# Designing a minibinder for Rho GDP dissociation inhibitor

The target is Rho GDP dissociation inhibitor from the Candida/Lodderomyces clade.

Target sequence: MTSPHPDFIPYQNVLKVKGKEPVVFELEGRTEGVEVKIPGGAKYHTTLKFKVKNRKLENLRYKQVVKKGGVPIKTKEVDLGTREPSETEIYEADSPEDETPSGWLTRGTYYATTTYYEGDNELFSTQWTLEITK

Starting binder: NRRRRRELLRRLREALREVEEEIRRKGDSDDNKKARELLYIIIYFLLTLFAAEGNEENFRAVKRIMNSDNSLKTKAEQLRRILESQ

Predicted complex (target, then binder):
Amino acid sequence: MTSPHPDFIPYQNVLKVKGKEPVVFELEGRTEGVEVKIPGGAKYHTTLKFKVKNRKLENLRYKQVVKKGGVPIKTKEVDLGTREPSETEIYEADSPEDETPSGWLTRGTYYATTTYYEGDNELFSTQWTLEITK
Amino acid sequence: NRRRRRELLRRLREALREVEEEIRRKGDSDDNKKARELLYIIIYFLLTLFAAEGNEENFRAVKRIMNSDNSLKTKAEQLRRILESQ
Repeated sequence: MTSPHPDFIPYQNVLKVKGKEPVVFELEGRTEGVEVKIPGGAKYHTTLKFKVKNRKLENLRYKQVVKKGGVPIKTKEVDLGTREPSETEIYEADSPEDETPSGWLTRGTYYATTTYYEGDNELFSTQWTLEITK
Repeated sequence: NRRRRRELLRRLREALREVEEEIRRKGDSDDNKKARELLYIIIYFLLTLFAAEGNEENFRAVKRIMNSDNSLKTKAEQLRRILESQ
């Protein structure tokens, strides 16, 4: 079983919550959605590590839509750049710093979809969950 | 349960005040992510409440607000009218 795309391969996502040790999520070859936990009112960012194989990929980006009960709460887009193929290089891209909402209303489970693009062309999407904790 | 409903509505009104204040501070644009996130969390709870009650009229009204192209400020004003009618 291989990745959902031959040329663009997410490798790891590193969650960096201010004041906490980084959490690494292994992405390559994964079939189950990642489960992410972040406290409410926390500042964080992520570093996506990814590989590019076979051909140059131009204007890579991803879009995340986070929903609660089908209601789209948050949308985020992150540029990944234009990248040459490499058998050995693992590229990185940082998200901007963000902050989880605070308060008891905001706690609980959110369902998220990340869609990867080359320019305007959709490559594939993944599902994952976010738990906003106390 | 009437007590739980009253408490939820009270908290939603408080959250909506926070949205309105955030809009005043940072502006009525889609770049105001804190206001937008909290506004849509309020929408989630209202949809859940009205669905559980079988309140189709208010459920559809909130869903229409959610799906509209209106600004955050306009959506907040519309939700306030619904909340105040409860």

All structures here are models, and all effects on binding are predicted from them rather than measured.

## Trial 1

Q: Binder Arg11 rests on target Trp104, Glu37 touches target Ile73 and forms a salt bridge with Lys74, and Ile41 contacts target Ile73, Pro101 and Thr106. What do R11Q, E37Y and I41Y do?

A: Predicted binding is much weaker. Tyr41 hydrogen-bonds to target Tyr110, but Gln11 leaves Trp104, and the salt bridges to target Lys74 and Glu99 disappear. Those losses probably outweigh the gain. The starting design remains the template for further replacements.

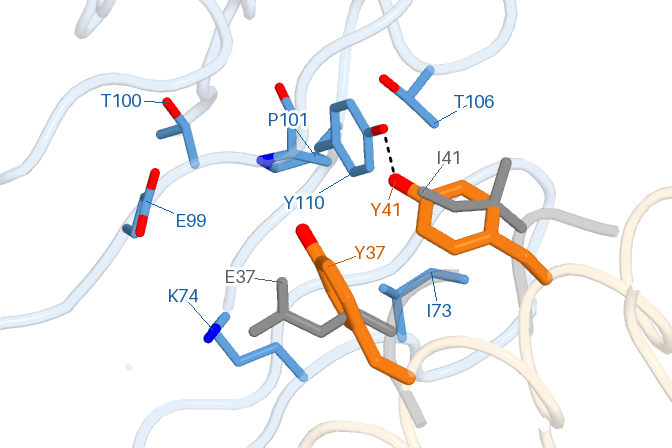
I41Y and E37Y near target Ile73, Lys74 and Tyr110, with old side chains gray, new ones orange and target residues blue. The close-ups each come from a single predicted structure, whose polar contacts are dashed; the text follows the consensus of the predictions, so the two can differ.

## Trial 2

Q: Binder Lys34 pairs with target Glu99, Glu37 with target Lys74, and Ile41 lies against target Pro101. How do K34E, E37D and I41L fare?

A: The variant ranks far lower and has no reliable docked structure. Placing a negative charge opposite Glu99 is one plausible cause.

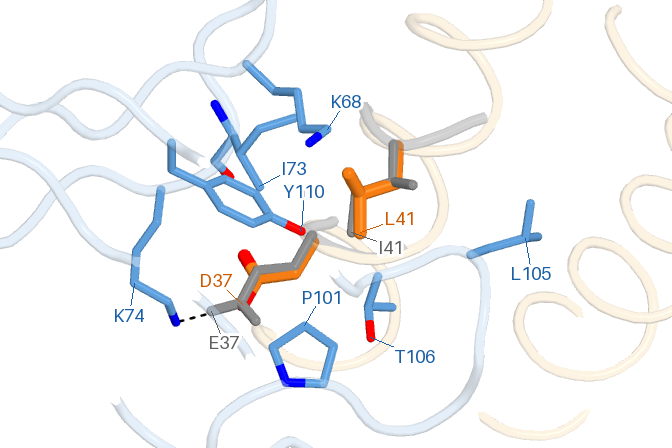
I41L and E37D with target Ile73, Lys74 and Pro101.

## Trial 3

Q: Binder Lys33 has no lasting target contact, Lys34 pairs with target Glu99, and Ile43 grazes target Val71. What follows from K33T, K34S and I43L?

A: They are predicted to destabilize the complex. None of the new residues holds a steady contact, and binder Arg36 loses its hydrogen bond to the target Ile73 backbone. Short, neutral serine cannot keep the salt bridge, which likely contributes.

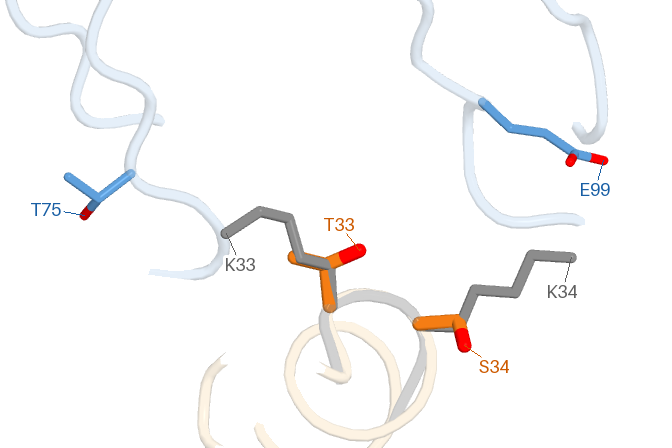
K34S and K33T near target Thr75 and Glu99.

## Trial 4

Q: Binder Tyr44 covers target Lys68, Gly69 and Val71. What is the effect of Y44N?

A: It is predicted to be very damaging. Asn44 still reaches Lys68 and Val71 but not Gly69, and binder Arg36 again loses its hydrogen bond. A polar amide may sit poorly against the nonpolar valine.

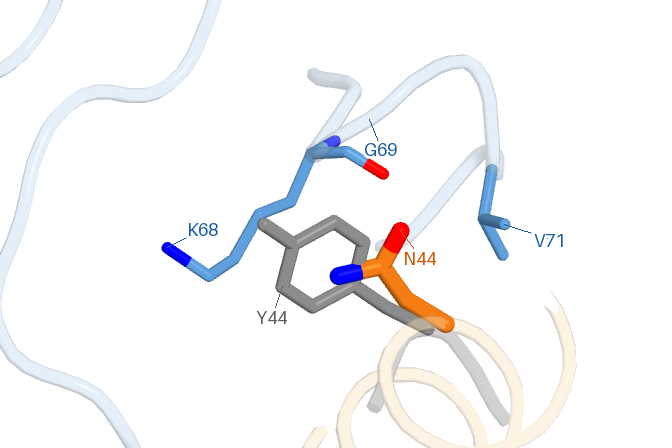
Y44N beside target Lys68, Gly69 and Val71.

## Trial 5

Q: Binder Tyr44 and Met66 both contact target Val71, while Phe45 meets target Leu105. How does the design respond to Y44H, F45M and M66A?

A: It ranks much lower, and its placement on the target is uncertain. Three packing residues change together, so the cause cannot be singled out.

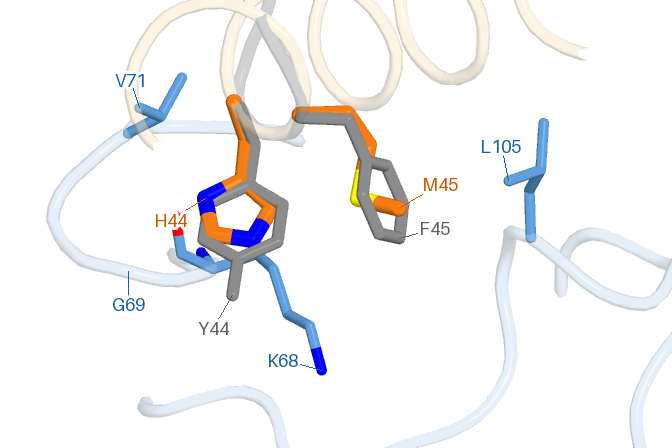
Y44H and F45M with target Lys68, Val71 and Leu105.

## Trial 6

Q: Binder Lys34 pairs with target Glu99, Tyr40 spans target Val71 and Ile73, and Phe45 touches target Leu105. What comes of K34N, Y40F and F45I?

A: Predicted binding is far weaker. Ile45 keeps Leu105, but Phe40 retains only Val71 and Asn34 has no stable partner. The missing salt bridge and reduced packing may both matter.

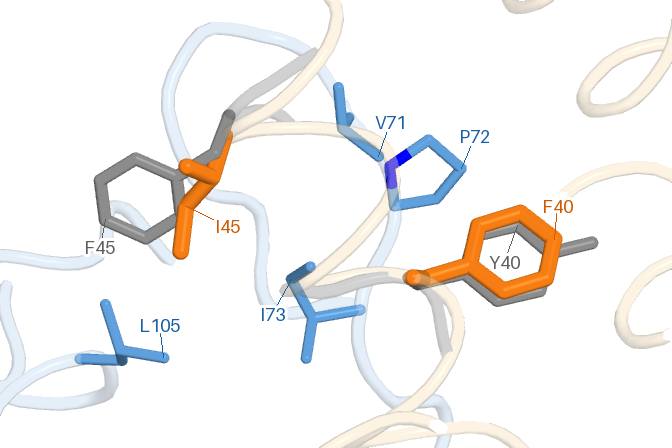
Y40F and F45I with target Val71, Ile73 and Leu105.

## Trial 7

Q: Binder Arg11 leans on target Trp104, Leu39 makes no steady target contact, and Met66 meets target Val71. What do R11H, L39I and M66Q do?

A: They are predicted to stabilize the complex, and this variant becomes the template. His11 touches both Trp104 and Leu105, Ile39 stays off the target, and Gln66 brushes Val71 and Pro72. The compact histidine ring may suit the nonpolar target helix, though its contribution is not isolated.

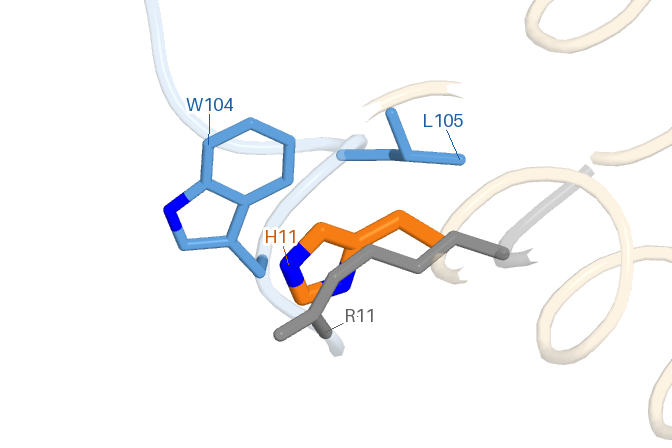
R11H beside target Trp104 and Leu105.

## Trial 8

Q: Binder Tyr44 still lies over target Lys68, Gly69 and Val71. How does Y44A compare?

A: It ranks higher and is carried forward. Ala44 keeps Lys68 and Val71, and binder Phe45 now reaches Lys68 too, although His11 lets go of target Leu105 and Glu37 of target Ile73. A methyl group may fit this surface more easily than a large ring, without asparagine's polarity.

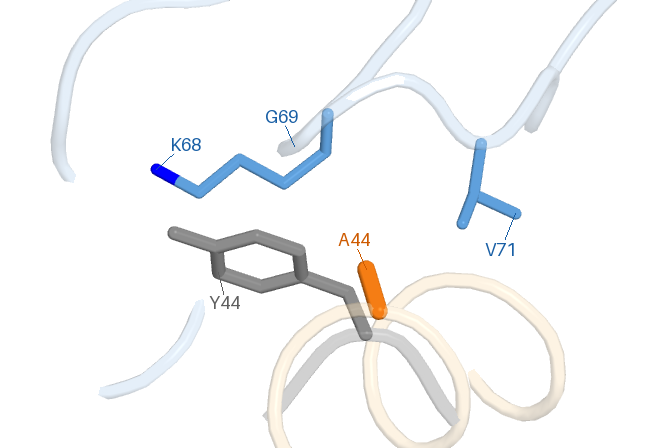
Y44A beside target Lys68, Gly69 and Val71.

## Trial 9

Q: Binder Leu12 sits against target Leu105, Ala15 skims the same residue, and Leu47 grazes target Val71. What happens with L12I, A15I and L47E?

A: The set is predicted to be highly damaging, and no dependable binding geometry emerges. Extra bulk near Leu105 or a charge near Val71 could be responsible.

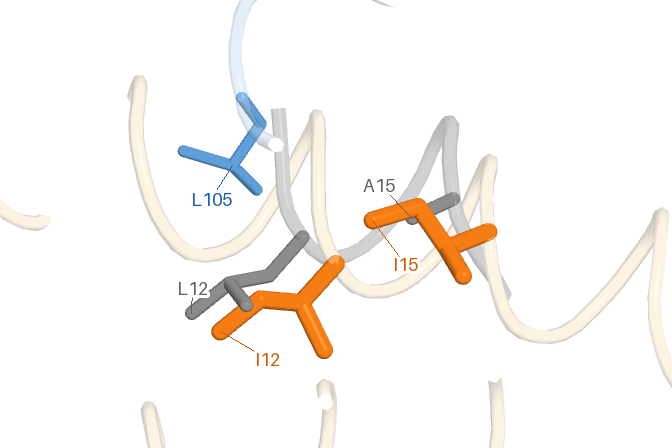
A15I and L12I near target Leu105.

## Trial 10

Q: Binder Ile42 lightly touches target Leu105, Ile43 contacts target Val71, and Ala44 meets target Lys68 and Val71. What results from I42F, I43S and A44I?

A: The design ranks far below the template and cannot be placed with confidence. The larger side chains may crowd the interface, while serine offers Val71 little nonpolar surface.

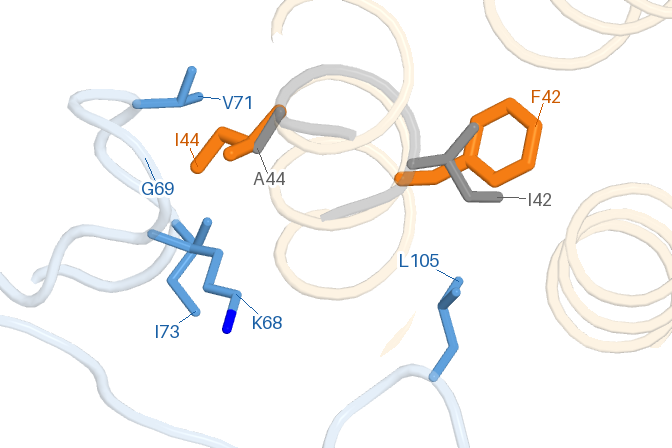
A44I and I42F, overlaid on the template's pose, with target Lys68, Val71 and Leu105.

## Trial 11

Q: Binder Glu37 pairs with target Lys74, Ala44 touches target Lys68 and Val71, and Phe45 contacts target Lys68 and Leu105. How do E37D, A44Y and F45N fare?

A: Predicted binding is much weaker, with the docking unresolved. Aspartate may be too short to reach Lys74, and restoring tyrosine undoes a favorable replacement.

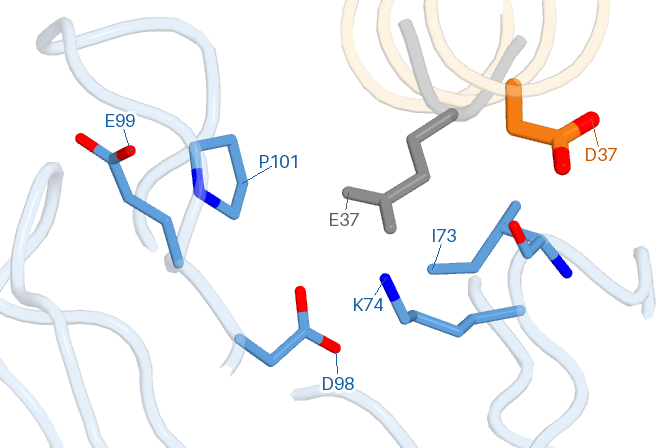
E37D near target Lys74, Asp98 and Glu99.

## Trial 12

Q: Binder Leu12 contacts target Leu105, Leu16 has no regular target contact, and Phe45 meets target Lys68 and Leu105. What do L12A, L16V and F45N do?

A: The combination is predicted to be advantageous and becomes the template. Asn45 touches Leu105 and hydrogen-bonds to its backbone, Ala12 only grazes it, and Val16 stays clear. Binder Glu7, Glu37 and Ile42 gain packing on target Trp104, Ile73 and Leu105, respectively. Smaller side chains may let the target helix settle closer. F45N also appears in trial 11, so its accompanying replacements seem to matter.

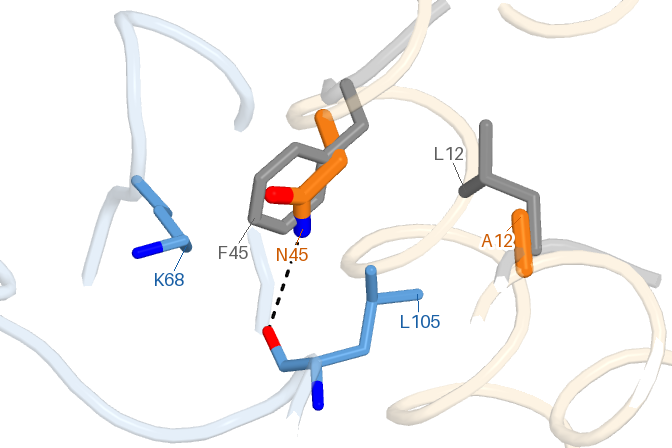
F45N and L12A with target Lys68 and Leu105.

## Trial 13

Q: Binder Ala12 skims target Leu105, Tyr40 covers target Val71 and Ile73, and Gln66 touches Val71. What follows from A12R, Y40R and Q66E?

A: They are predicted to destabilize the complex severely, leaving no trustworthy pose. Each puts a charge beside nonpolar target residues, which is probably costly.

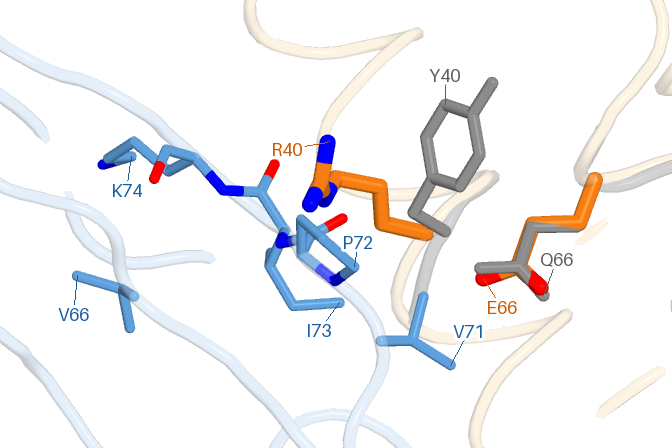
Y40R and Q66E, superposed on the template's pose, near target Val71 and Ile73.

## Trial 14

Q: Binder Glu37 pairs with target Lys74, Ile41 contacts target Ile73, Pro101, Thr106 and Tyr110, and Ala44 meets target Lys68 and Val71. How do E37M, I41L and A44N compare?

A: This variant ranks much lower, with no clear binding mode. Methionine cannot form the salt bridge and asparagine is already unfavorable in trial 4, so leucine's share is unknown.

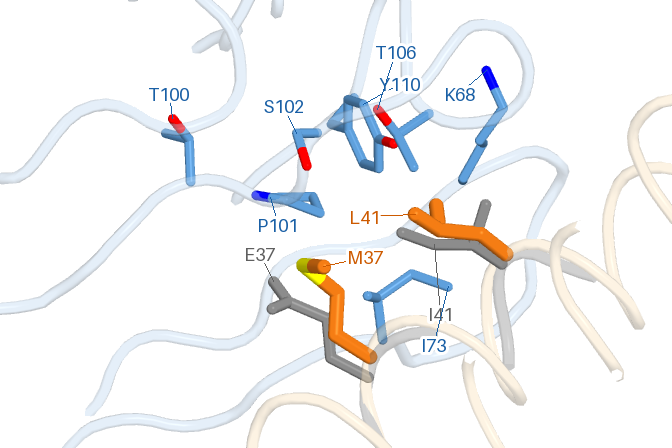
I41L and E37M, laid onto the template's pose, with target Ile73, Pro101 and Thr106.

## Trial 15

Q: Binder Ile41 nestles among target Ile73, Pro101, Thr106 and Tyr110. What does I41Y do alone?

A: It is predicted to be very damaging. Tyr41 keeps those neighbors and adds target Lys68, and binder Glu7 hydrogen-bonds to target Trp104. However, the salt bridges to target Lys74 and Glu99 both break, suggesting that the large ring shifts the binder helix.

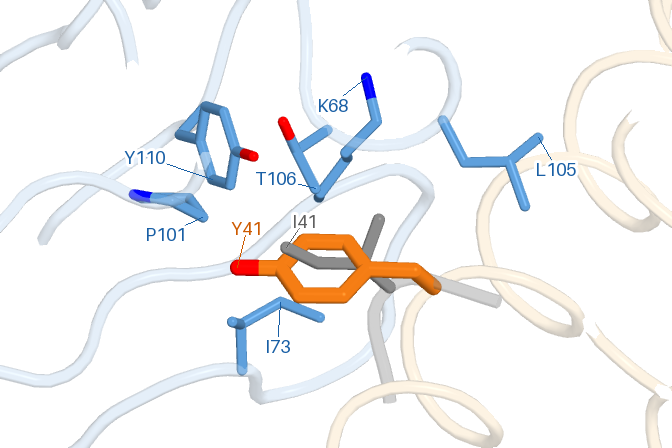
I41Y among target Lys68, Ile73, Pro101 and Tyr110.

## Trial 16

Q: With binder Ile41 in that same pocket, what is the effect of I41Q?

A: Predicted binding is far weaker. Gln41 hydrogen-bonds to target Tyr110 but loses Pro101, while binder Lys34 parts from target Glu99 and Ile42 from target Leu105. The hydrogen bond apparently cannot make up for isoleucine's nonpolar fit.

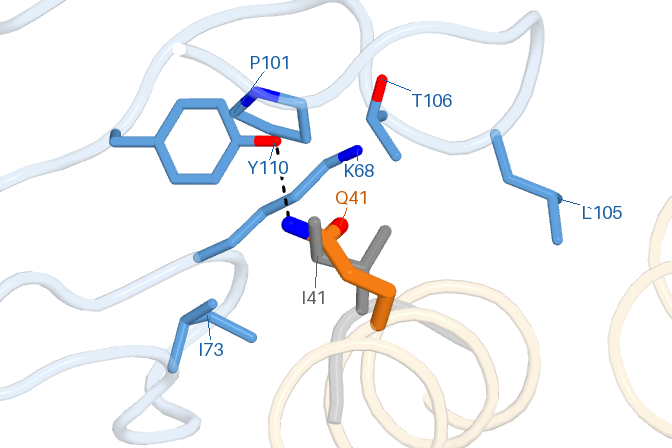
I41Q among target Ile73, Thr106 and Tyr110.

## What the target wants

The best design comes from trial 12. It carries R11H, L12A, L16V, L39I, Y44A, F45N and M66Q, ranks far above the start, and has a confidently predicted interface.

Final binder: NRRRRRELLRHAREAVREVEEEIRRKGDSDDNKKARELIYIIIANLLTLFAAEGNEENFRAVKRIQNSDNSLKTKAEQLRRILESQ

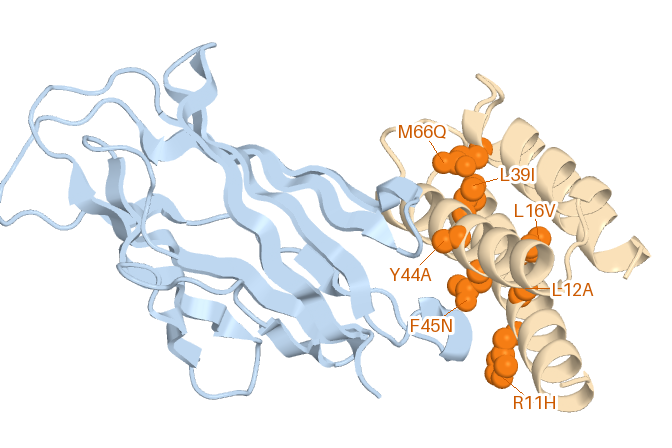
The final complex, with the target pale blue, the binder pale orange and replaced side chains as orange spheres.

The binder's second helix carries most of the interface. The predictions favor compact, nonpolar Ile41 among target Ile73, Pro101, Thr106 and Tyr110, and small Ala44 against target Lys68 and Val71. Binder Tyr40 supplies an aromatic cover for target Val71 and Ile73, with neutral Gln66 alongside Val71. Positive Lys34 and negative Glu37 complement target Glu99 and Lys74.

Around target Trp104 and Leu105, the favored arrangement combines packing from binder Glu7, His11 and Ile42, a small residue at 12, and a hydrogen bond from Asn45 to the target backbone. Support for these choices comes only from combined replacements.

The predictions argue against tyrosine or glutamine at binder position 41 and asparagine at 44. Less directly, they disfavor losing either salt bridge or adding charges beside target Val71, Ile73 and Leu105.